# Mutations in a minibinder against a MazG-like protein from Robbsia andropogonis

A tyrosine, with its broad ring and hydrogen-bonding hydroxyl, stood out in a largely helical site of nonpolar side chains bordered by charged ones. The target was the NTP pyrophosphohydrolase MazG putative catalytic core domain-containing protein of Robbsia andropogonis, and the binder was an 86-residue minibinder. All structures and outcomes here came from computation, and no affinity was measured.

Target sequence: MDNQKNFLNEDWSHFSKAAIEAAECGNLSNAEPLLRQLHKMALVSSGVGELLAMYQANAVREDAYGERDSGDPMEPPVSRFTMLALMNVAEYACRSMTSDVESLAKWVDRHGVKVQK

Starting binder: SLLKLFQRIHLVLQAALAMVEDEDEEEEEEEEEKEKEKKILKESLEDVLEYLEEVEEDEELSEEEKEARESAMKAARKIIKKLESQ

Backbone model:
Amino acid sequence: MDNQKNFLNEDWSHFSKAAIEAAECGNLSNAEPLLRQLHKMALVSSGVGELLAMYQANAVREDAYGERDSGDPMEPPVSRFTMLALMNVAEYACRSMTSDVESLAKWVDRHGVKVQK
Amino acid sequence: SLLKLFQRIHLVLQAALAMVEDEDEEEEEEEEEKEKEKKILKESLEDVLEYLEEVEEDEELSEEEKEARESAMKAARKIIKKLESQ
């Protein structure tokens, strides 16, 4: 039976090619800014999720590395300095995303809201 | 392995790159706060680049690890260039 796994075998977008192409050509009236923003939200969410996973794994590695026996060829963990730098990058992405979503919500109110019947 | 690490770093950087690429037209309010954030971002990216550059000197990397590392470095450099052009 068909499976939703094909999005992993296509590009990295969470939208179908047809939807993306329609938005770029204007065939989804007023939808392109929303689709672009949703795509960016997916990227930020994925990147922050990977950072959190990386941070947690690295904390375990730090403990194991500190308890290694002399002569044990264990790879050192990512330094706390480098981890902090990555956290700063992710924090920027999140703060910027929040600001962009607020601006887009205002745009939707002006351009995308249809008058109720 | 280092492959997973480099791939995760690349994804973090892709998130930031996506946000920087769309900042060509912005409001000028809170300009001082945005300048501070961009400075911290640039310094943090330089630190990540330093780490990635040093790893190649200290480790034997597989072809896949080299590709992931290079992709992450390219993303970081692109963000830095975009910040410097602003």
């Amino acid at each position: 039976m068909d499976n939703q796994k094909n999005f992993l075998n296509e590009d990295w977008s969470h939208f179908s090619k047809a939807a993306i192409e329609a938005a770029e050509c204007g065939n989804l009236s007023n939808a392109e800014p929303l689709l672009r923003q949703l795509h960016k939200m997916a990227l930020v969410s994925s990147g922050v999720g990977e950072l959190l996973a990386m941070y947690q794994a690295n904390a375990v590695r730090e403990d194991a590395y500190g308890e290694r026996d002399s002569g044990d060829p264990m790879e050192p963990p990512v330094s706390r300095f480098t981890m902090l730098a990555l956290m700063n990058v992710a924090e920027y992405a999140c703060r910027s995303m929040t600001s962009d979503v607020e601006s887009l919500a205002k745009w939707v109110d002006r351009h995308g809201v249809k008058v109720q019947k | 392995s280092l492959l997973k690490l480099f791939q995760r770093i690349h994804l973090v950087l892709q998130a930031a790159l996506a946000m920087v690429e769309d900042e060509d037209e912005e409001e000028e309010e809170e300009e001082e706060e945005k300048e501070k954030e961009k400075k911290i971002l640039k310094e943090s990216l330089e630190d990540v680049l330093e780490y990635l550059e040093e790893v190649e000197e200290d480790e034997e990397l597989s072809e896949e690890e080299k590709e992931a590392r290079e992709s992450a470095m390219k993303a970081a450099r692109k963000i830095i260039k975009k910040l410097e052009s602003q």

The binder's first helix ran across target residues M54, E50, V44 and K40, while its second lay against F81, A85, V89 and the tyrosine, Y92. Each candidate was built from and compared with the reference, the best design up to that point. Mutations always refer to the binder, and the residues they touch belong to the target unless otherwise stated.

(1) S44R replaced a second-helix serine that rested on A85 and hydrogen-bonded to N88. The candidate scored level with the reference and was not kept. Arginine lay against both residues without the hydrogen bond, and binder V12 lost contact with V89. The added packing may have offset these losses.

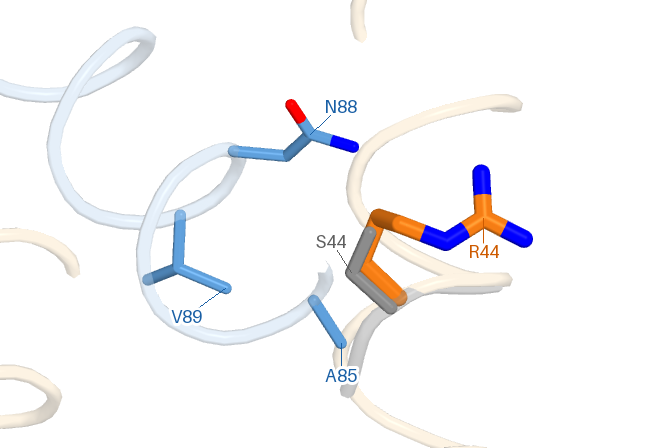
S44R near target A85, N88 and V89, with the old side chain gray, the new one orange and target residues blue. Dashes in these pictures mark polar contacts in a single prediction; some don't hold up in repeat predictions, and the text doesn't count them.

(2) M19T/V48M changed both helices. Binder M19 had reached K40, V44, A93, S96, M97 and D100, while V48 sat on A85 and L86. The modelled interface deteriorated sharply, and no reliable placement was found. Threonine probably lacked methionine's reach, although crowding at position 48 could also have been responsible.

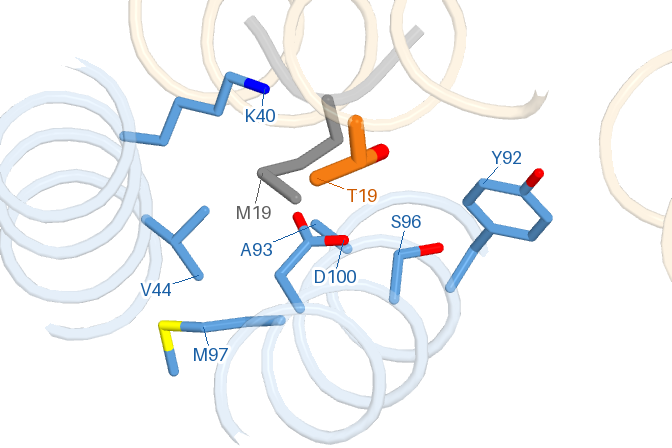
M19T with target K40, V44, A93, S96, M97 and D100.

(3) E23D/S44F shortened a first-helix glutamate that hydrogen-bonded to Y92 and S96, and put a ring in place of the serine beside A85 and N88. The pair was computed to be strongly unfavorable, leaving the binding geometry uncertain. Since flexible arginine had fitted at position 44, the rigidity of phenylalanine was a plausible problem, but the aspartate could not be excluded.

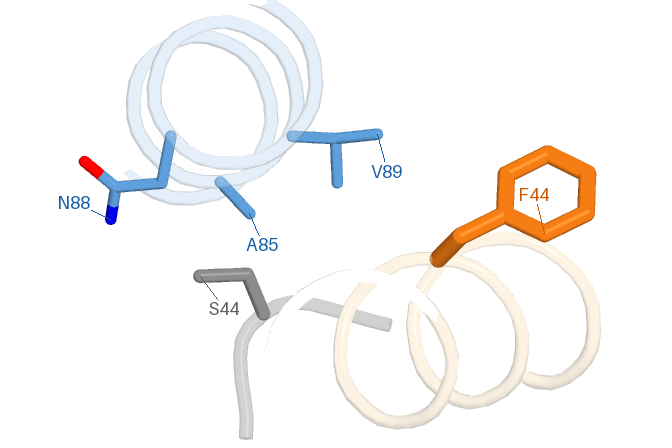
S44F overlaid on the earlier design's pose, near target A85, N88 and V89.

(4) I9V/D22S trimmed two first-helix residues: an isoleucine touching M54 and L86, and an aspartate forming a salt bridge with K40. This candidate scored below the reference and could not be positioned with confidence. Reduced nonpolar packing, loss of the charge pair, or both may have accounted for the decline.

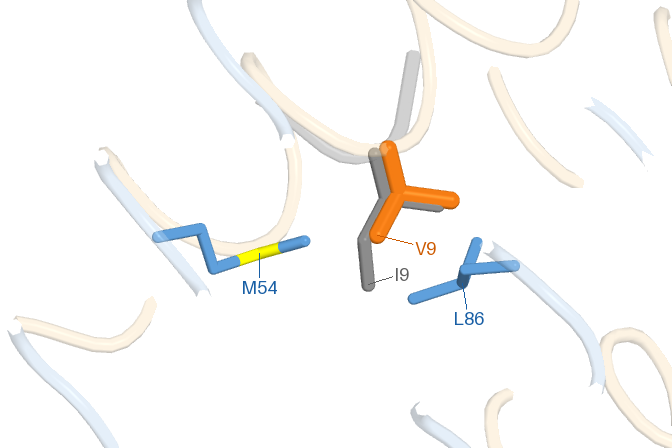
I9V beside target M54 and L86.

(5) R8Q/E23M exchanged an arginine that lay along E50, A53 and M54 and paired with the charge of E50, together with the glutamate bonded to Y92 and S96. Predicted binding was essentially unchanged, so the reference stood. Glutamine hydrogen-bonded to E50 and still touched M54, methionine only grazed Y92, and binder A18 gained contact with L43. Neither original charge appeared essential in this combination.

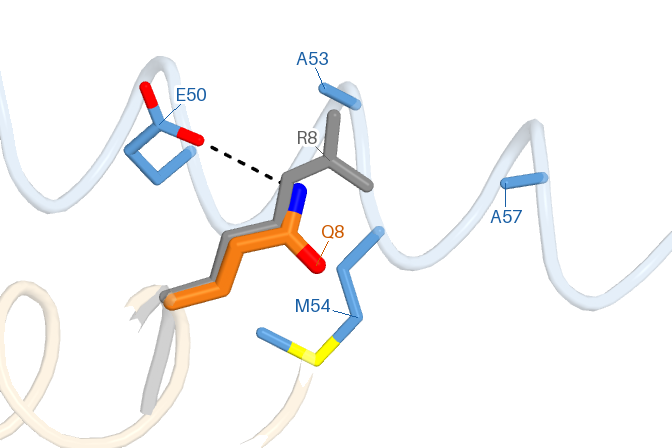
R8Q with target E50, A53, M54 and A57.

(6) L11A/D47V altered a first-helix leucine against E50 and a second-helix aspartate against F81. The modelled interface improved, and both mutations entered the reference. Alanine retained the E50 contact, while valine touched A85 as well as F81. A nonpolar side chain probably suited that patch better than a carboxylate, which is costly to shield from water, though neither mutation was tried alone.

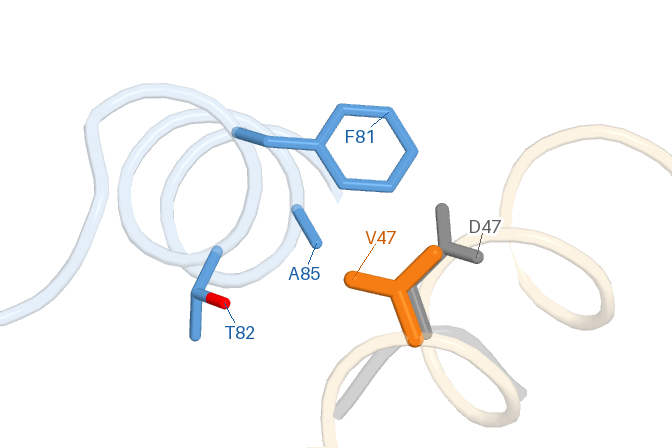
D47V near target F81, T82 and A85.

(7) R8V/A15F replaced the arginine paired with E50 and a small first-helix alanine facing V44. The combination was predicted to impair binding severely, and no dependable complex emerged. Phenylalanine may have been too large for the space beside V44. Valine also lacked the polar group that arginine and glutamine had offered E50.

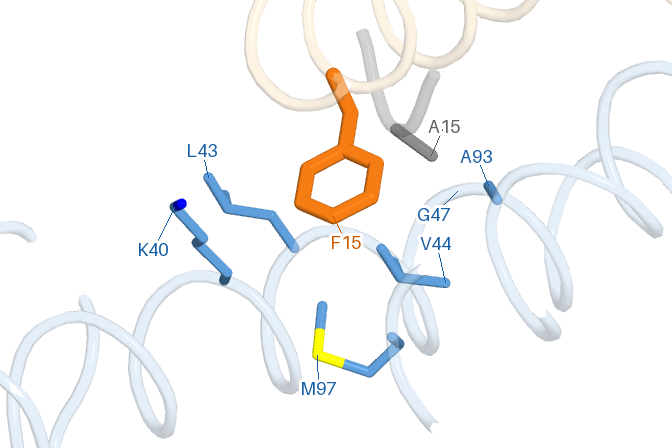
A15F among target K40, L43, V44, G47, A93 and M97.

(8) M19A/E23A cut back the methionine spanning K40, V44, A93, S96, M97 and D100, and the glutamate that hydrogen-bonded to Y92 and S96. The change was expected to hurt. A19 reached only Y92 and A93, and A23 scarcely met Y92. Binder E37 gained contact with Y92 and binder Y51 with V78, but these apparently could not make up for the space methionine had vacated.

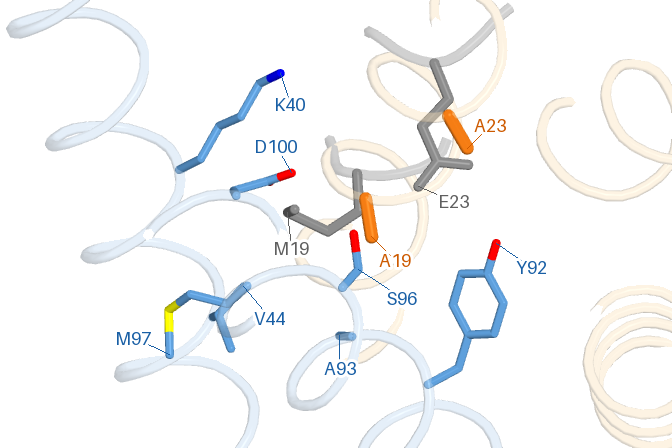
M19A/E23A with target K40, V44, Y92, A93, S96 and M97.

(9) L2K/V12K introduced lysines into the first helix, where L2 had touched the loop residue E75 and V12 had nestled against L51 and V89. The candidate scored far below the reference, with no trustworthy docking arrangement. Lysine could in principle complement E75, so a charge forced into the nonpolar surroundings of position 12 was the likelier cause.

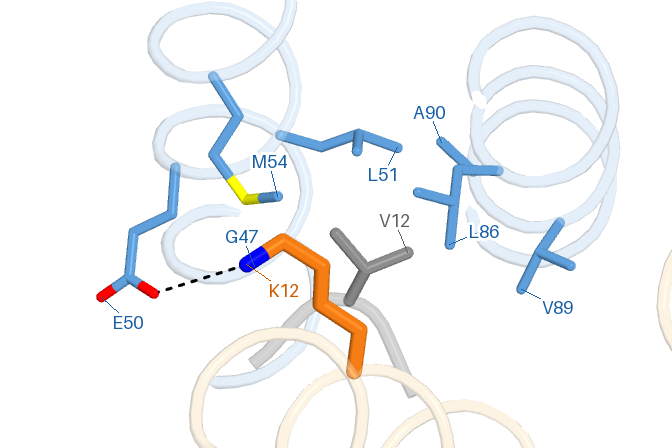
V12K among target E50, L51, M54, L86 and V89.

(10) R8P/A18L changed the arginine on E50, A53 and M54, plus a first-helix alanine that only brushed K40 and L43. The modelled interface deteriorated. Proline touched E50 and M54 without a salt bridge, and leucine met K40. Binder A11, V12 and M19 lost contact with E50, V89 and A93, respectively. Losses spread along the helix suggested a shift, perhaps because proline disrupts helical backbone hydrogen bonding.

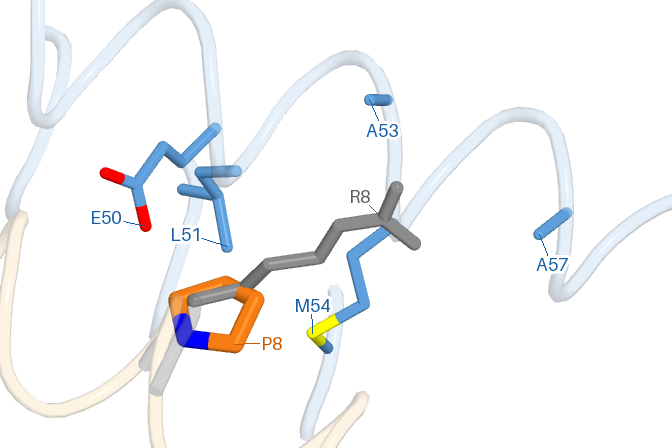
R8P near target E50, A53, M54 and A57.

(11) R69K swapped one positive residue for another in the third helix, at a position with no persistent target contact. The mutation was computed to be neutral and was not retained. Lysine likewise stayed clear of the target, consistent with the result. Binder D22 gained a salt bridge with R36, without evident benefit.

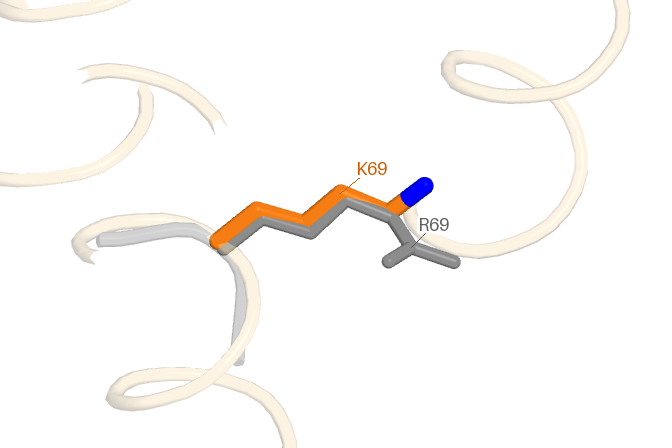
R69K, with no target residue near enough to be drawn.

(12) A16L/Y51F enlarged a first-helix alanine in marginal contact with V89, Y92 and A93, and removed the hydroxyl from a second-helix tyrosine resting on T82. The pair was predicted to impair binding. Leucine settled against V89 and Y92 and phenylalanine kept T82, but binder V20 lost Y92 and binder I40 lost N88. The leucine may have wedged its neighbors away, although the missing hydroxyl could also have mattered.

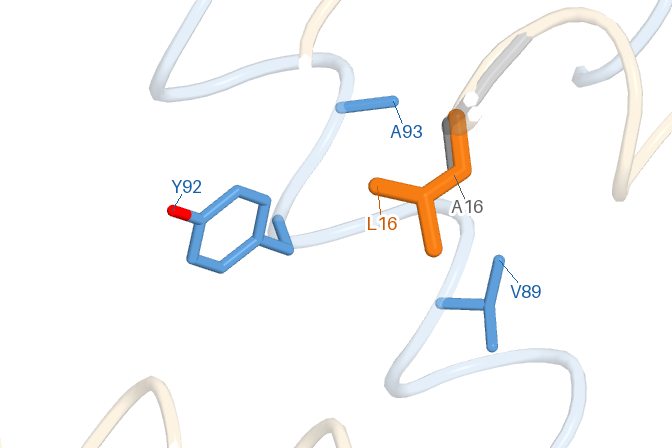
A16L beside target V89, Y92 and A93.

(13) L2Q/M19E made polar substitutions for the leucine on E75 and the methionine stretching from K40 and V44 to M97 and D100. The result was computed to be unfavorable. Glutamine still touched E75. Glutamate formed a salt bridge with K40, hydrogen-bonded to S96 and touched M97, but lost V44 and A93 and lay near the negative D100. Repulsion and poorer nonpolar packing probably outweighed the new bonds.

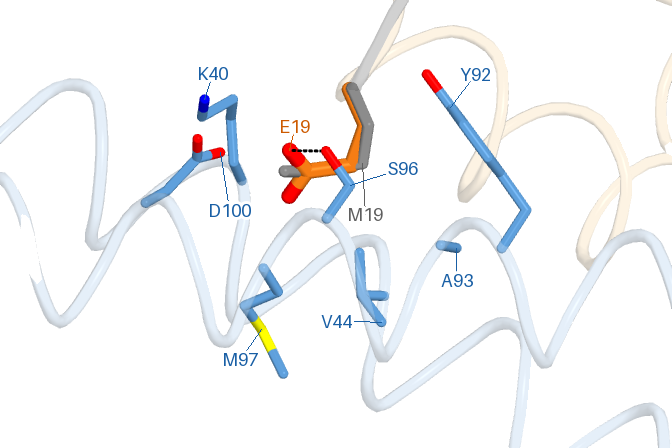
M19E with target K40, V44, A93, S96, M97 and D100.

(14) K38F placed an aromatic ring on the second helix, where lysine had made no lasting target contact. The candidate scored above the reference and replaced it. Phenylalanine lay against Y92, and binder M19 and E37 also came into contact with that tyrosine. The gain belonged to this single mutation and probably reflected better enclosure of the target's ring.

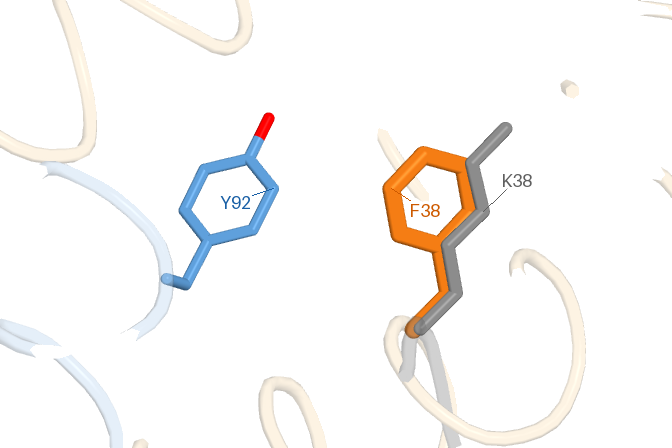
K38F beside target Y92.

(15) I9A/A15K shrank the isoleucine on M54 and L86 and lengthened the alanine facing V44. These mutations were expected to hurt badly, and the binder's position was unresolved. Alanine could have left a cavity, while lysine brought bulk and charge to a tight nonpolar spot. Both readings agreed with the candidates containing I9V and A15F, but neither was isolated.

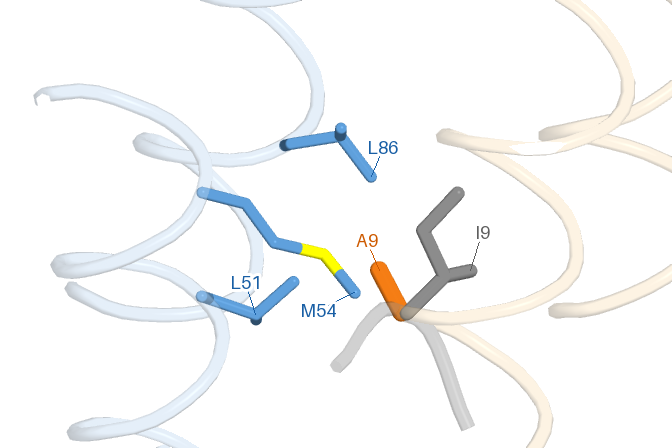
I9A near target L51, M54 and L86.

(16) M19W/D58K replaced the methionine, whose partners now included Y92 alongside K40, V44, A93, S96, M97 and D100, and reversed a second-helix charge with no regular target contact. The modelled interface deteriorated greatly, yielding no credible bound arrangement. The rigid tryptophan probably could not fit where methionine had threaded, though an effect of D58K remained possible.

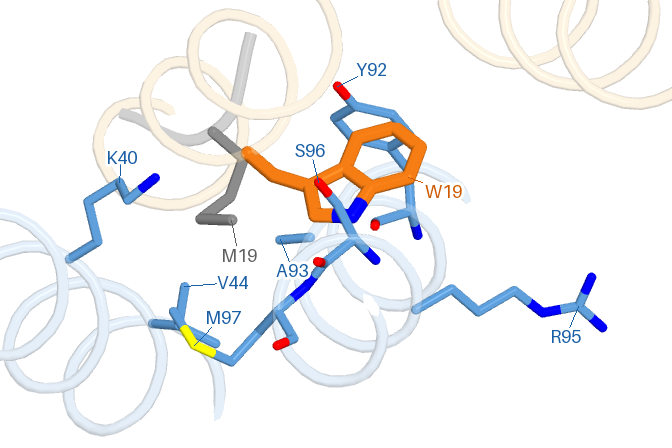
M19W superimposed on the earlier design's pose, among target K40, V44, Y92, A93, S96 and M97.

(17) L5F enlarged a first-helix leucine that touched M54 and V78. This lone mutation was predicted to impair binding markedly. Phenylalanine kept both partners and added N58 and R61, while binder V12 gained A90. The contacts did not explain the decline, but showed that touching more of the target need not be favorable.

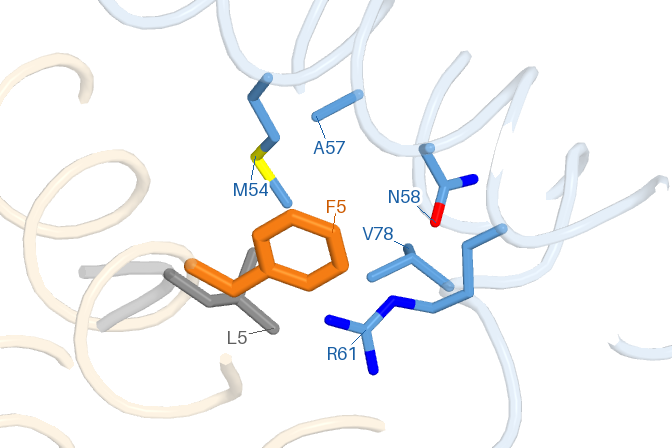
L5F with target M54, A57, N58, R61 and V78.

(18) A18V/E23L replaced the alanine that skimmed K40 and L43 and the glutamate that, in the current reference, hydrogen-bonded to Y92. The pair was computed to be favorable and was carried forward. Valine packed against K40 and L43, leucine made only glancing contact with Y92, and binder M19 lost Y92. Compact valine plausibly filled a gap, reaching L43 where A18L had not, although E23L may have contributed.

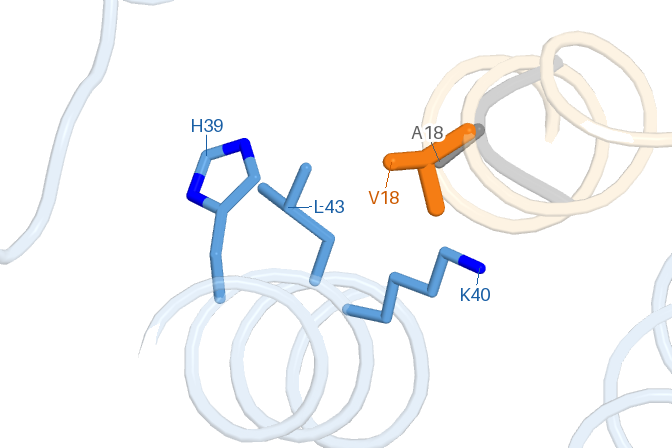
A18V near target H39, K40 and L43.

(19) V20I added a carbon to a first-helix valine lying against Y92. The candidate scored about the same as the reference, which was retained. Isoleucine also touched Y92 and found no new partner, suggesting that the extra bulk was tolerated but added little.

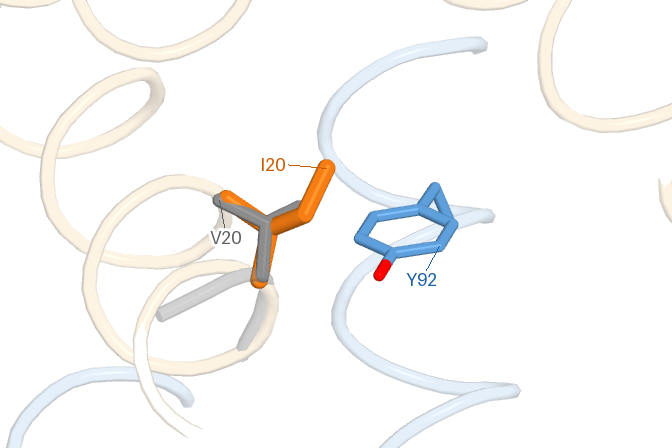
V20I beside target Y92.

The best design was candidate 18, which carried L11A/A18V/E23L/K38F/D47V. It scored far above the starting binder, and its interface was predicted with confidence. Binder F38 was not among the steady contacts in this final model, so its direct role at Y92 remained less certain than its earlier benefit.

Final binder: SLLKLFQRIHAVLQAALVMVEDLDEEEEEEEEEKEKEFKILKESLEVVLEYLEEVEEDEELSEEEKEARESAMKAARKIIKKLESQ

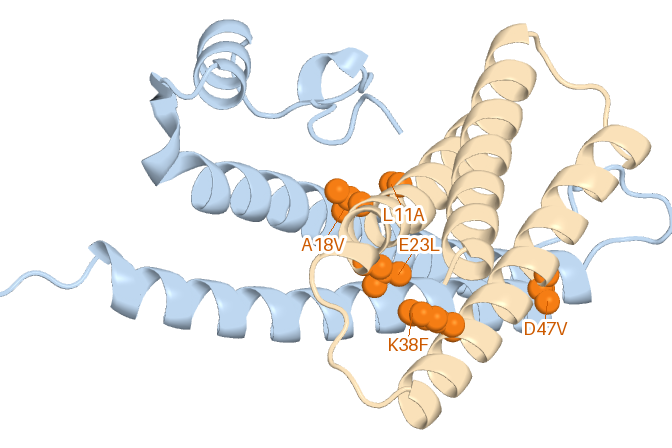
The final complex, with the target pale blue, the binder pale orange and side chains differing from the start shown as orange spheres.

Overall, the predictions favored a closely fitted nonpolar interface. On the binder's first helix, this meant leucine at 5 and isoleucine at 9 against target M54, valine at 12 against L51, L86 and V89, small residues at 15 and 16, and valine at 18 beside K40 and L43. Flexible methionine at 19 spanned target V44, A93 and M97, and every candidate that replaced it scored lower. At the edges, the favored designs kept arginine at 8 for target E50, with glutamine tolerated, and aspartate at 22 for K40. Position 23 did not need its hydrogen bonds.

On the second helix, the predictions favored valine at 47 against target F81 and A85 and phenylalanine at 38 near Y92, while binder L41, L45 and V48 continued to cover target A85, L86, V89 and Y92. They disfavored phenylalanine at 5 and, on the less certain evidence of paired mutations, rings at 15, 19 or 44, charges at 12, 15 or 19, smaller residues at 9, and proline at 8.